Client: A leucine in a loop of my target, a SufE family protein from the Alteromonas/Salinimonas group, lies against my nanobody. How do substitutions around this site fare?

The target: MSEALLPIARQVKAAGSWDELTRQLMLAAKTLPAMPAQLKVEANQVRGCQSKVWLAYNPVLSPAFQGYSEAKIIRGVLTVLLEKANDLSGSQRPAYDYTGYLTRLGISRNISQSRADGVAQIIRRLHELAC

The starting nanobody: QVQLQESGGGLVQPGGSLRLSCAASGDFFSIEAVGWYRQAPGHQRELVAVKIGEDYTGYTESVKGRFTISRDNARKMVYLQMNSLKPEDTAVYYCNAGKRAGDFYGLSPDGYWGQGTQVTVSS

Co-folded model of the target and the binder:
């Protein structure tokens, strides 16, 4: 059982249709803890996203990453990404293949190009913060 | 502009509990983040818990689930409830208050510090 998916990823993977996948991403978005306004500052903002996205990282805290997105579908994808990122060890985080992870979960084919561009920027930032 | 004073430390057996208090004077309402650090002999001071705004709390993995930080703005108090204490928790605990949380996802070392309170966990 060493291959068990994390809880939110398991729900997303189990989706049998585009509509069900979208519903699971929206449900995931609702589970993301609110990010305090004091952390939603320019220094934490992910560049290149059409909607505002913030990421903050402190490797000594648990969870080490927190983030938020104003756009609900992006927030759902972010929640899936942060579930994985926070499960990884600090040494694993700088090079983890988040893009492949989203593809394996079936997310990549379900989002528009502009959303895909934003997700790519979020992934770049996850790697940058972890280095 | 803000002065902090800790209390509530002491000697406790493993598995016991303590509640640390941090009384603030001055302009506490301008403080965006509060937290607790600890320093054991021969070690660097390390972050233990942080509270940012009203809704966010963060903990190091070693204390998560056992310690709870809280803040009472009306009374100008910060608390650390410590349950299931272990010998490894033995340290001087320092209250910290930071005017700005946003640059660090945690407390700034340049914030306001208390004098510390000793917690000793031993049989």
């Amino acid at each position: 059982m060493s291959e068990a998916l994390l809880p939110i990823a398991r729900q997303v993977k189990a989706a049998g249709s585009w509509d069900e996948l979208t519903r699971q991403l929206m449900l995931a978005a609702k589970t993301l803890p609110a990010m305090p306004a004091q952390l939603k500052v320019e220094a934490n903002q992910v560049r290149g996203c059409q909607s505002k996205v913030w990421l903050a990282y402190n490797p000594v805290l648990s969870p080490a990453f927190q983030g938020y997105s104003e756009a609900k579908i992006i927030r759902g994808v972010l929640t899936v990404l942060l579930e994985k990122a926070n499960d990884l060890s600090g040494s694993q985080r700088p090079a983890y293949d988040y893009t492949g992870y989203l593809t394996r979960l079936g997310i990549s084919r379900n989002i528009s190009q502009s959303r895909a561009d934003g997700v790519a920027q979020i992934i770049r930032r996850l790697h940058e913060l972890a280095c | 502009q803000v002065q902090l004073q800790e209390s509530g430390g002491g000697l406790v057996q493993p598995g016991g509990s303590l509640r640390l208090s941090c009384a603030a004077s001055g302009d506490f309402f301008s403080i965006e983040a509060v937290g607790w650090y600890r320093q054991a002999p021969g070690h660097q001071r390390e972050l233990v818990a942080v509270k940012i705004g009203e809704d966010y709390t963060g903990y190091t993995e070693s204390v998560k689930g056992r310690f709870t930080i809280s803040r009472d703005n009306a009374r100008k108090m910060v608390y650390l409830q410590m349950n299931s204490l272990k010998p490894e928790d033995t340290a001087v605990y320092y209250c910290n208050a930071g005017k700005r949380a946003g640059d660090f996802y945690g407390l700034s070392p340049d914030g306001y510090w208390g004098q510390g309170t000793q917690v000793t966990v031993s049989s």

Consultant: Structures and outcomes here are computed, not measured, with each change judged from a predicted interface. Numbering is sequential along each chain, not by an antibody scheme.

That leucine, target Leu61, meets binder Leu47, Val50 and Tyr105. Beside it, target Ser62 hydrogen-bonds with binder Tyr59, Glu61 and Lys64, while a helix presents target Gln38 and Leu39 to the CDR loops. Each step alters the binder and is compared with the best design so far, the reference.

Client: Val50 in CDR2 rests on target Leu61. What is your verdict on Val50 to Gly?

Consultant: Very unfavourable; predicted binding drops sharply. No reliable pose emerges, probably because glycine removes hydrophobic support for the leucine.

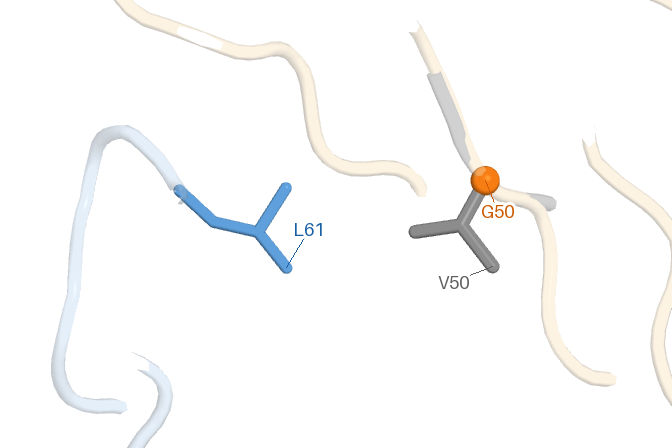
Val50 to Gly by target Leu61, overlaid on the reference pose, with the old side chain gray, the new orange and target residues blue. Here and below, any dashes link polar atoms that lie close in one sampled model; the description keeps to bonds found in a majority of the models.

Client: Gly58 in CDR2 grazes target Leu61, and Ala101 in CDR3 contacts target Gln38. How would Gly58 to Val with Ala101 to Arg fare?

Consultant: Likely far worse than the reference. The model cannot place the binder convincingly. Arginine may crowd the helix, but either substitution could be responsible.

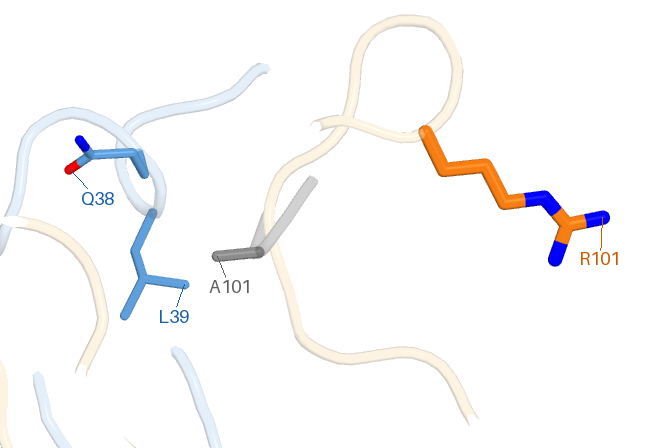
Ala101 to Arg by target Gln38 and Leu39, overlaid on the reference pose.

Client: Ile52 in CDR2 lies against target Pro36, Gln38 and Leu39. How does Ile52 to Tyr look, with Val50 to Met beside target Leu61?

Consultant: Poor; modelled binding deteriorates greatly. The pose becomes uncertain, perhaps because two larger side chains overfill a snug surface.

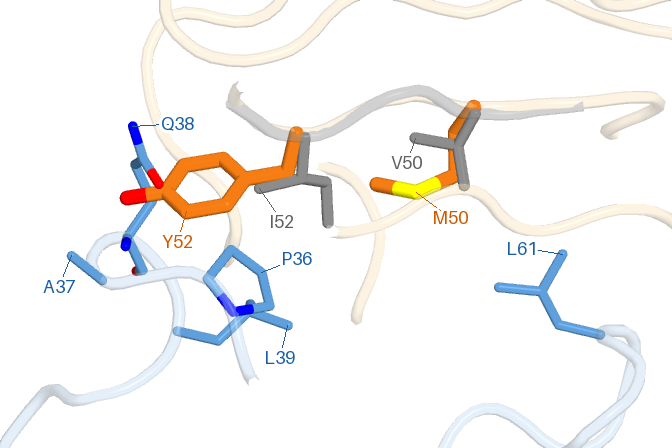
Ile52 to Tyr and Val50 to Met near target Pro36, Leu39 and Leu61, overlaid on the reference pose.

Client: In CDR3, Gly102 brushes target Gln38, Leu39, Val41 and Asn44, while Gly106 has no stable contact. I can only fund improvements. Does Gly102 to Lys with Gly106 to Thr qualify?

Consultant: It qualifies; predicted binding rises, making this the reference. Lys102 only skims target Leu39, and Thr106 makes no lasting contact. Binder Phe104 gains a backbone hydrogen bond to target Asn58, while Lys64 loses one bond to target Ser62. Replacing two glycines may steady the loop.

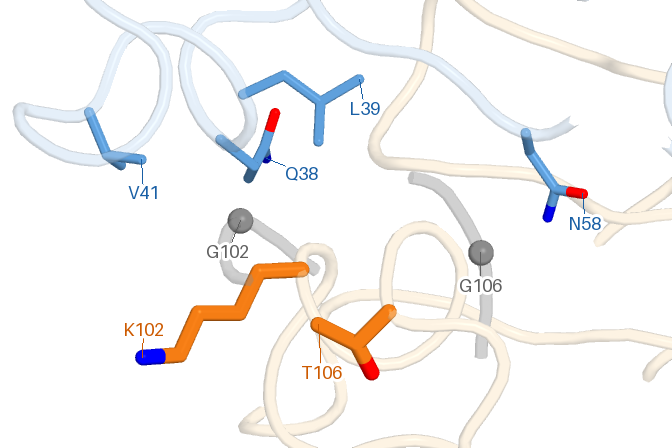
Gly102 to Lys and Gly106 to Thr, with target Gln38, Leu39, Val41 and Asn58.

Client: In CDR2, Gly53 grazes target Gln38, and Tyr56 covers target Pro36 and Gln66. Would Gly53 to His with Tyr56 to Asp beat the reference?

Consultant: Probably not; it is predicted to fall far short. No dependable pose remains. Trading a ring against proline for a short, charged group is a plausible cause, though histidine may contribute.

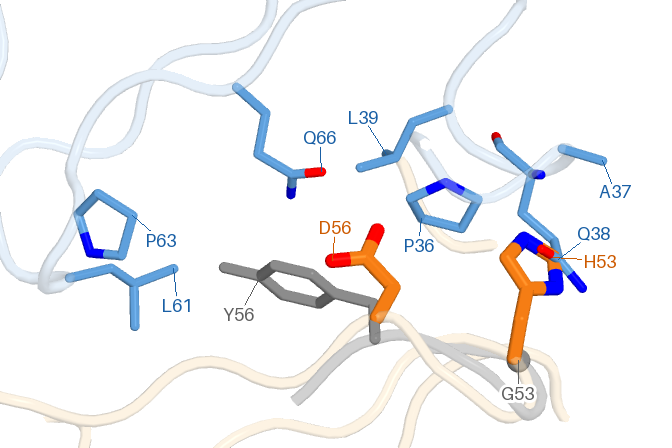
Gly53 to His and Tyr56 to Asp near target Pro36, Gln38 and Gln66, overlaid on the reference pose.

Client: Glu32 in CDR1 contacts target Gln38, and Lys102 skims target Leu39. True or false: Glu32 to Gln with Lys102 to Val strengthens binding.

Consultant: True in the prediction, and both carry forward. Gln32 still meets target Gln38, and Val102 lightly touches target Gln38, Leu39, Val41 and Asn44. Binder Ile52 gains packing on target Gln38, Thr60 meets target Val60, and Tyr56 hydrogen-bonds to target Gln66. Uncharged side chains may suit this partly hydrophobic edge.

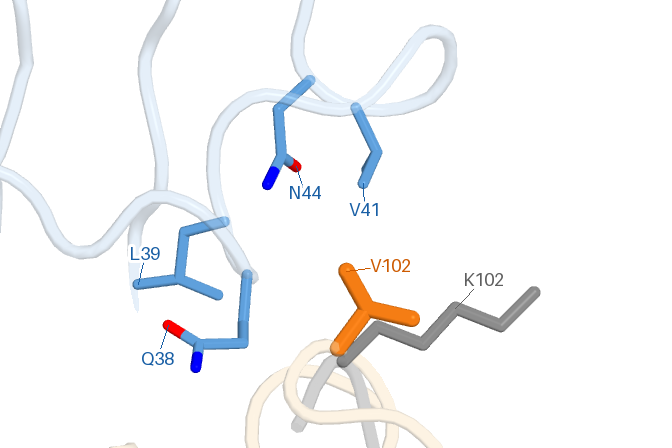
Lys102 to Val by target Gln38, Leu39, Val41 and Asn44.

Client: Gly98 in CDR3 has no consistent contact. What is your verdict on Gly98 to Asn with Val102 to Gly, at that lightly touched edge?

Consultant: Unfavourable; computed binding goes down. Asn98 finds no partner, and Gly102 brushes only target Leu39. Binder Lys64 gains packing on target Ser62, but Ile52 loses target Gln38. The loop may loosen without valine.

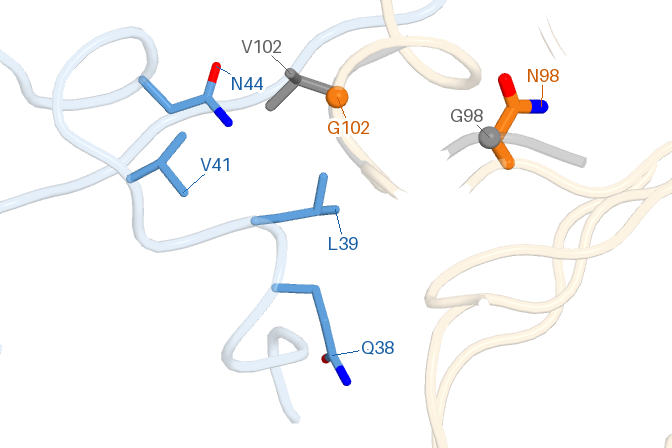
Val102 to Gly and Gly98 to Asn, with target Gln38, Leu39, Val41 and Asn44.

Client: Tyr105 in CDR3 nestles among target Leu39, Ala56, Tyr57, Asn58 and Leu61, hydrogen-bonding to target Gln66. How would Tyr105 to Met fare, with Ala101 to Trp against target Gln38?

Consultant: Likely far worse than the reference. No trustworthy pose is predicted. Methionine lacks the ring and hydroxyl, and tryptophan may not fit beside the helix.

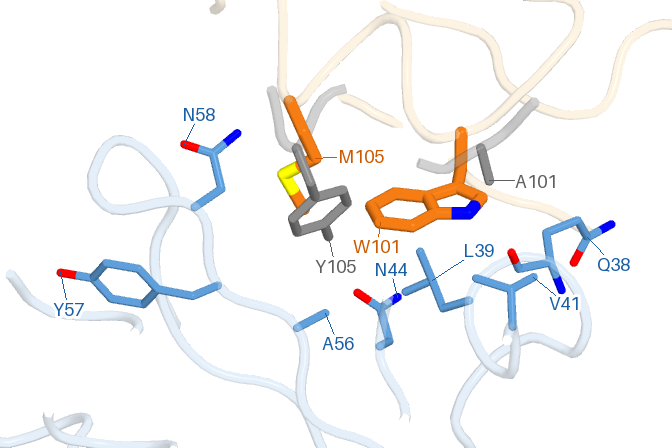
Tyr105 to Met and Ala101 to Trp near target Gln38, Leu39 and Asn58.

Client: How does Tyr105 to Ile look in that pocket, with Gly58 to Asp beside target Leu61?

Consultant: Poor; expected binding deteriorates badly. Placement is again uncertain. Isoleucine cannot supply tyrosine's hydrogen bond, and aspartate would put charge against a leucine; either could matter.

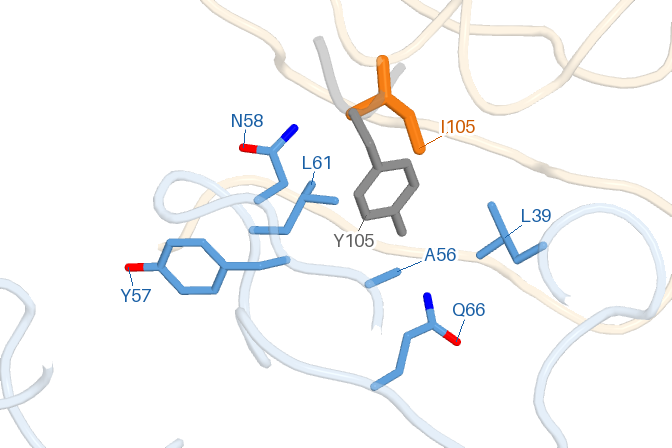
Tyr105 to Ile among target Leu39, Asn58, Leu61 and Gln66, overlaid on the reference pose.

Client: Gln32 contacts target Gln38, and Val102 skirts the same helix. Does Gln32 to Glu with Val102 to Glu earn funding?

Consultant: It doesn't; predicted binding declines. Glu32 retains target Gln38, while Glu102 grazes only target Leu39 and Val41. Those hydrophobic neighbours probably offer a carboxylate little.

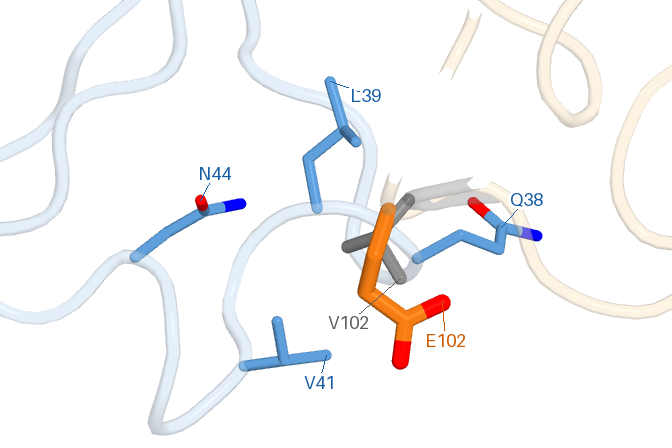
Val102 to Glu by target Gln38, Leu39, Val41 and Asn44.

Client: Would Ala101 to Leu, against target Gln38, with Tyr105 to Trp in its pocket beat the reference?

Consultant: Probably not; the model puts it far behind. It finds no convincing pose. Both side chains grow, suggesting that at least one position lacks room.

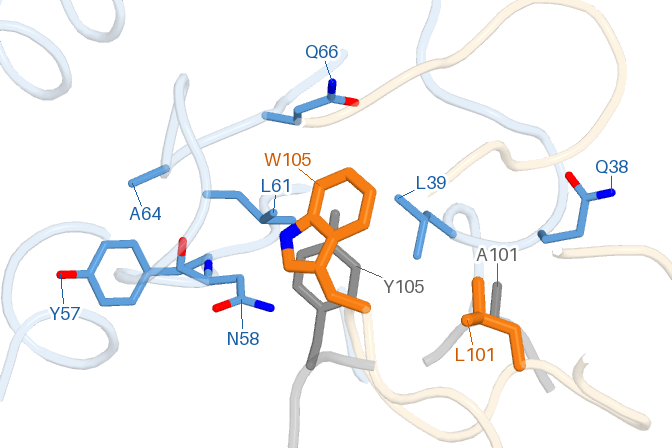
Tyr105 to Trp and Ala101 to Leu near target Gln38, Leu39 and Gln66.

Client: Arg100 in CDR3 makes no persistent target contact. True or false: Arg100 to Asn strengthens binding.

Consultant: False; modelled binding weakens. Asn100 has no steady contact either, yet binder Tyr56 loses its hydrogen bond to target Gln66. The effect seems indirect, and the contacts leave its cause unclear.

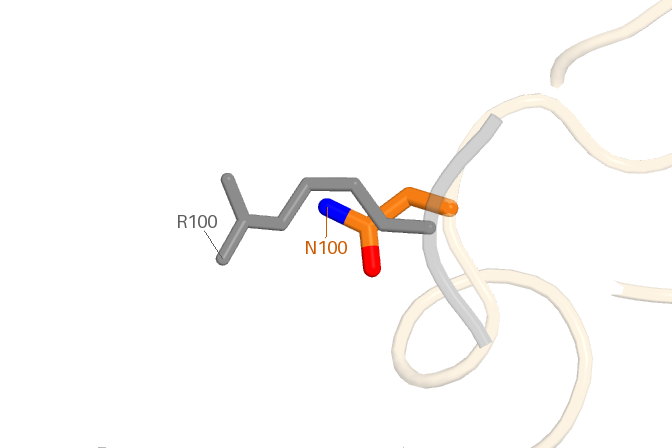
Arg100 to Asn, with no target residue close enough to draw.

Client: Asp103 in CDR3 also lacks a steady partner. Your verdict on Asp103 to Gly with Gln32 to Glu, beside target Gln38?

Consultant: Unfavourable; predicted binding falls. Glu32 keeps its contact and Gly103 gains none, so contacts don't explain it. Both returns to Glu32 lose ground, though neither isolates it.

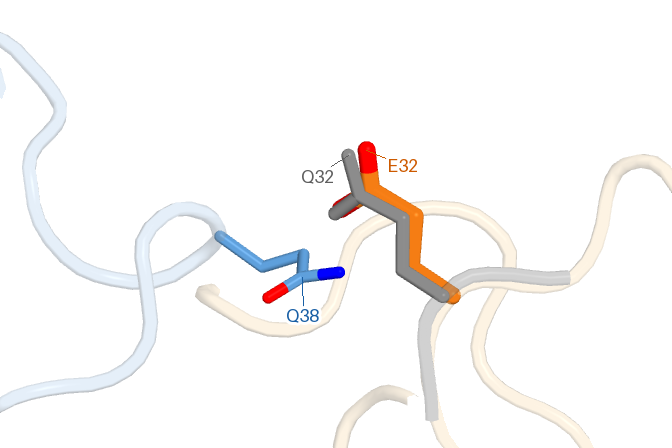
Gln32 to Glu beside target Gln38.

Client: Gly58 only just reaches target Leu61. How would Gly58 to Leu fare alone?

Consultant: Likely far better, by the prediction, and it becomes the reference. Leu58 packs against target Leu61 and Gln66. Binder Tyr56 gains target Leu39 but loses its hydrogen bond to target Gln66; Tyr105 shifts its packing from target Leu61 to Gln66; Ile52 releases target Gln38.

Leucine probably fills a gap with hydrophobic surface. The earlier valine is shorter and the aspartate charged, but both came with other substitutions, so neither had a clean test.

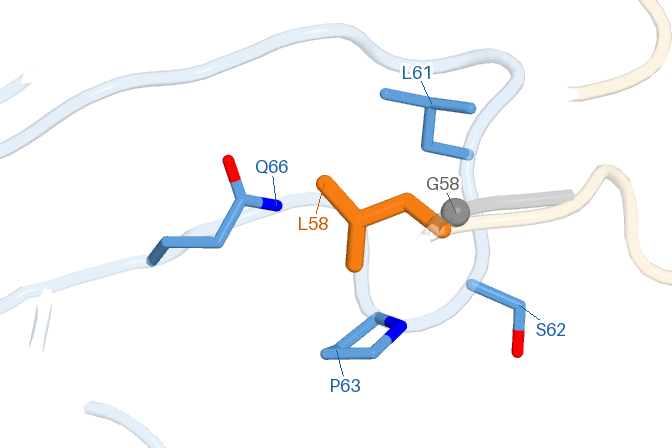
Gly58 to Leu by target Leu61, Ser62, Pro63 and Gln66.

Client: Gly53 still grazes target Gln38, and Tyr105 still hydrogen-bonds to target Gln66. How does Gly53 to Arg with Tyr105 to Phe look?

Consultant: Poor; computed binding deteriorates. Arg53 and Ile52 now pack on target Gln38. Phe105 keeps the pocket and adds target Leu61, but loses the hydrogen bond. The ring may preserve the pose while the missing hydroxyl costs something, although arginine could also be responsible.

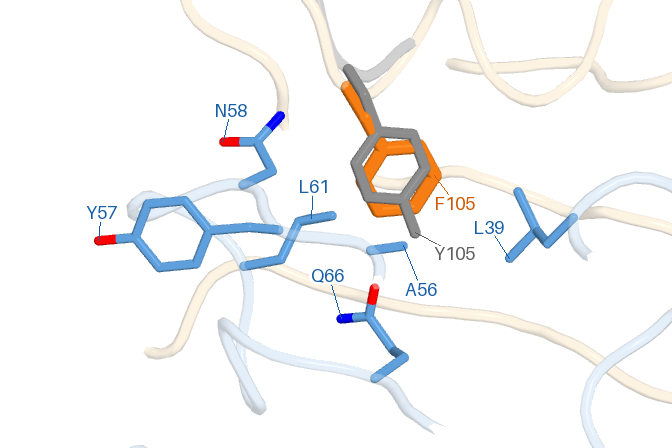
Tyr105 to Phe among target Leu39, Ala56, Tyr57, Asn58, Leu61 and Gln66.

Client: Val102 now brushes target Leu39, Val41 and Asn44. Does Val102 to Gly alone merit funding?

Consultant: It doesn't; predicted binding goes down. Gly102 has no stable contact, though binder Ile52 regains target Gln38. This isolates valine's advantage over glycine, presumably from light packing or a stiffer loop.

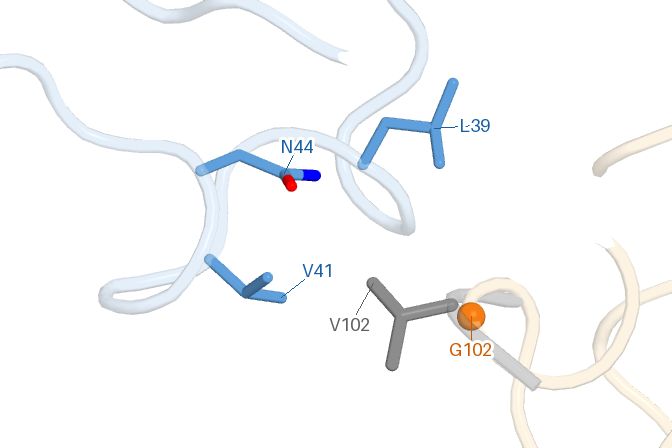
Val102 to Gly by target Leu39, Val41 and Asn44.

Client: Which design comes out best?

Consultant: The one carrying Gln32, Leu58, Val102 and Thr106, predicted to bind far better than the start, with a confidently modelled interface.

Its sequence: QVQLQESGGGLVQPGGSLRLSCAASGDFFSIQAVGWYRQAPGHQRELVAVKIGEDYTLYTESVKGRFTISRDNARKMVYLQMNSLKPEDTAVYYCNAGKRAVDFYTLSPDGYWGQGTQVTVSS

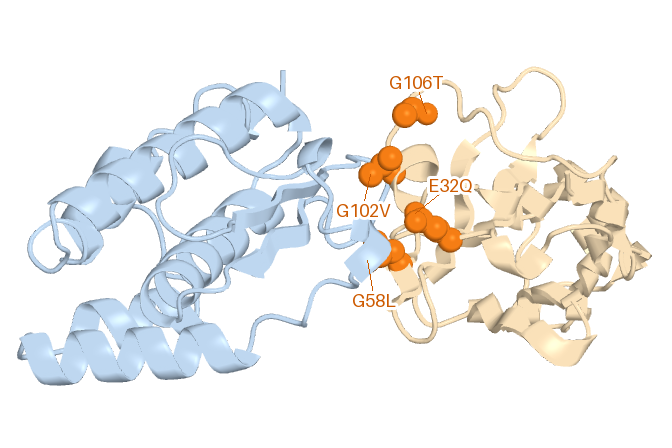
The whole final complex, target pale blue and binder pale orange, with side chains that differ from the start as orange spheres.

Client: What does this target want from a binder?

Consultant: The predictions favour hydrophobic cover for target Leu61 from binder Leu47, Val50 and Leu58, and for target Pro36 and Leu39 from Ile52 and Tyr56. Binder Tyr105 supplies a ring for the pocket and a hydrogen bond to target Gln66. Polar anchors come from binder Tyr59, Glu61 and Lys64 at target Ser62, and Phe104's backbone at target Asn58. Beside the helix, the favoured binder has a small Ala101 and uncharged Gln32 and Val102.

Avoid glycine at binder positions 50 and 102, and keep Arg100 despite its lack of steady contact. On evidence from paired substitutions only, the predictions also discourage extra bulk at 50, 52 or 101, replacing Tyr105, and acidic side chains at 32, 56, 58 or 102.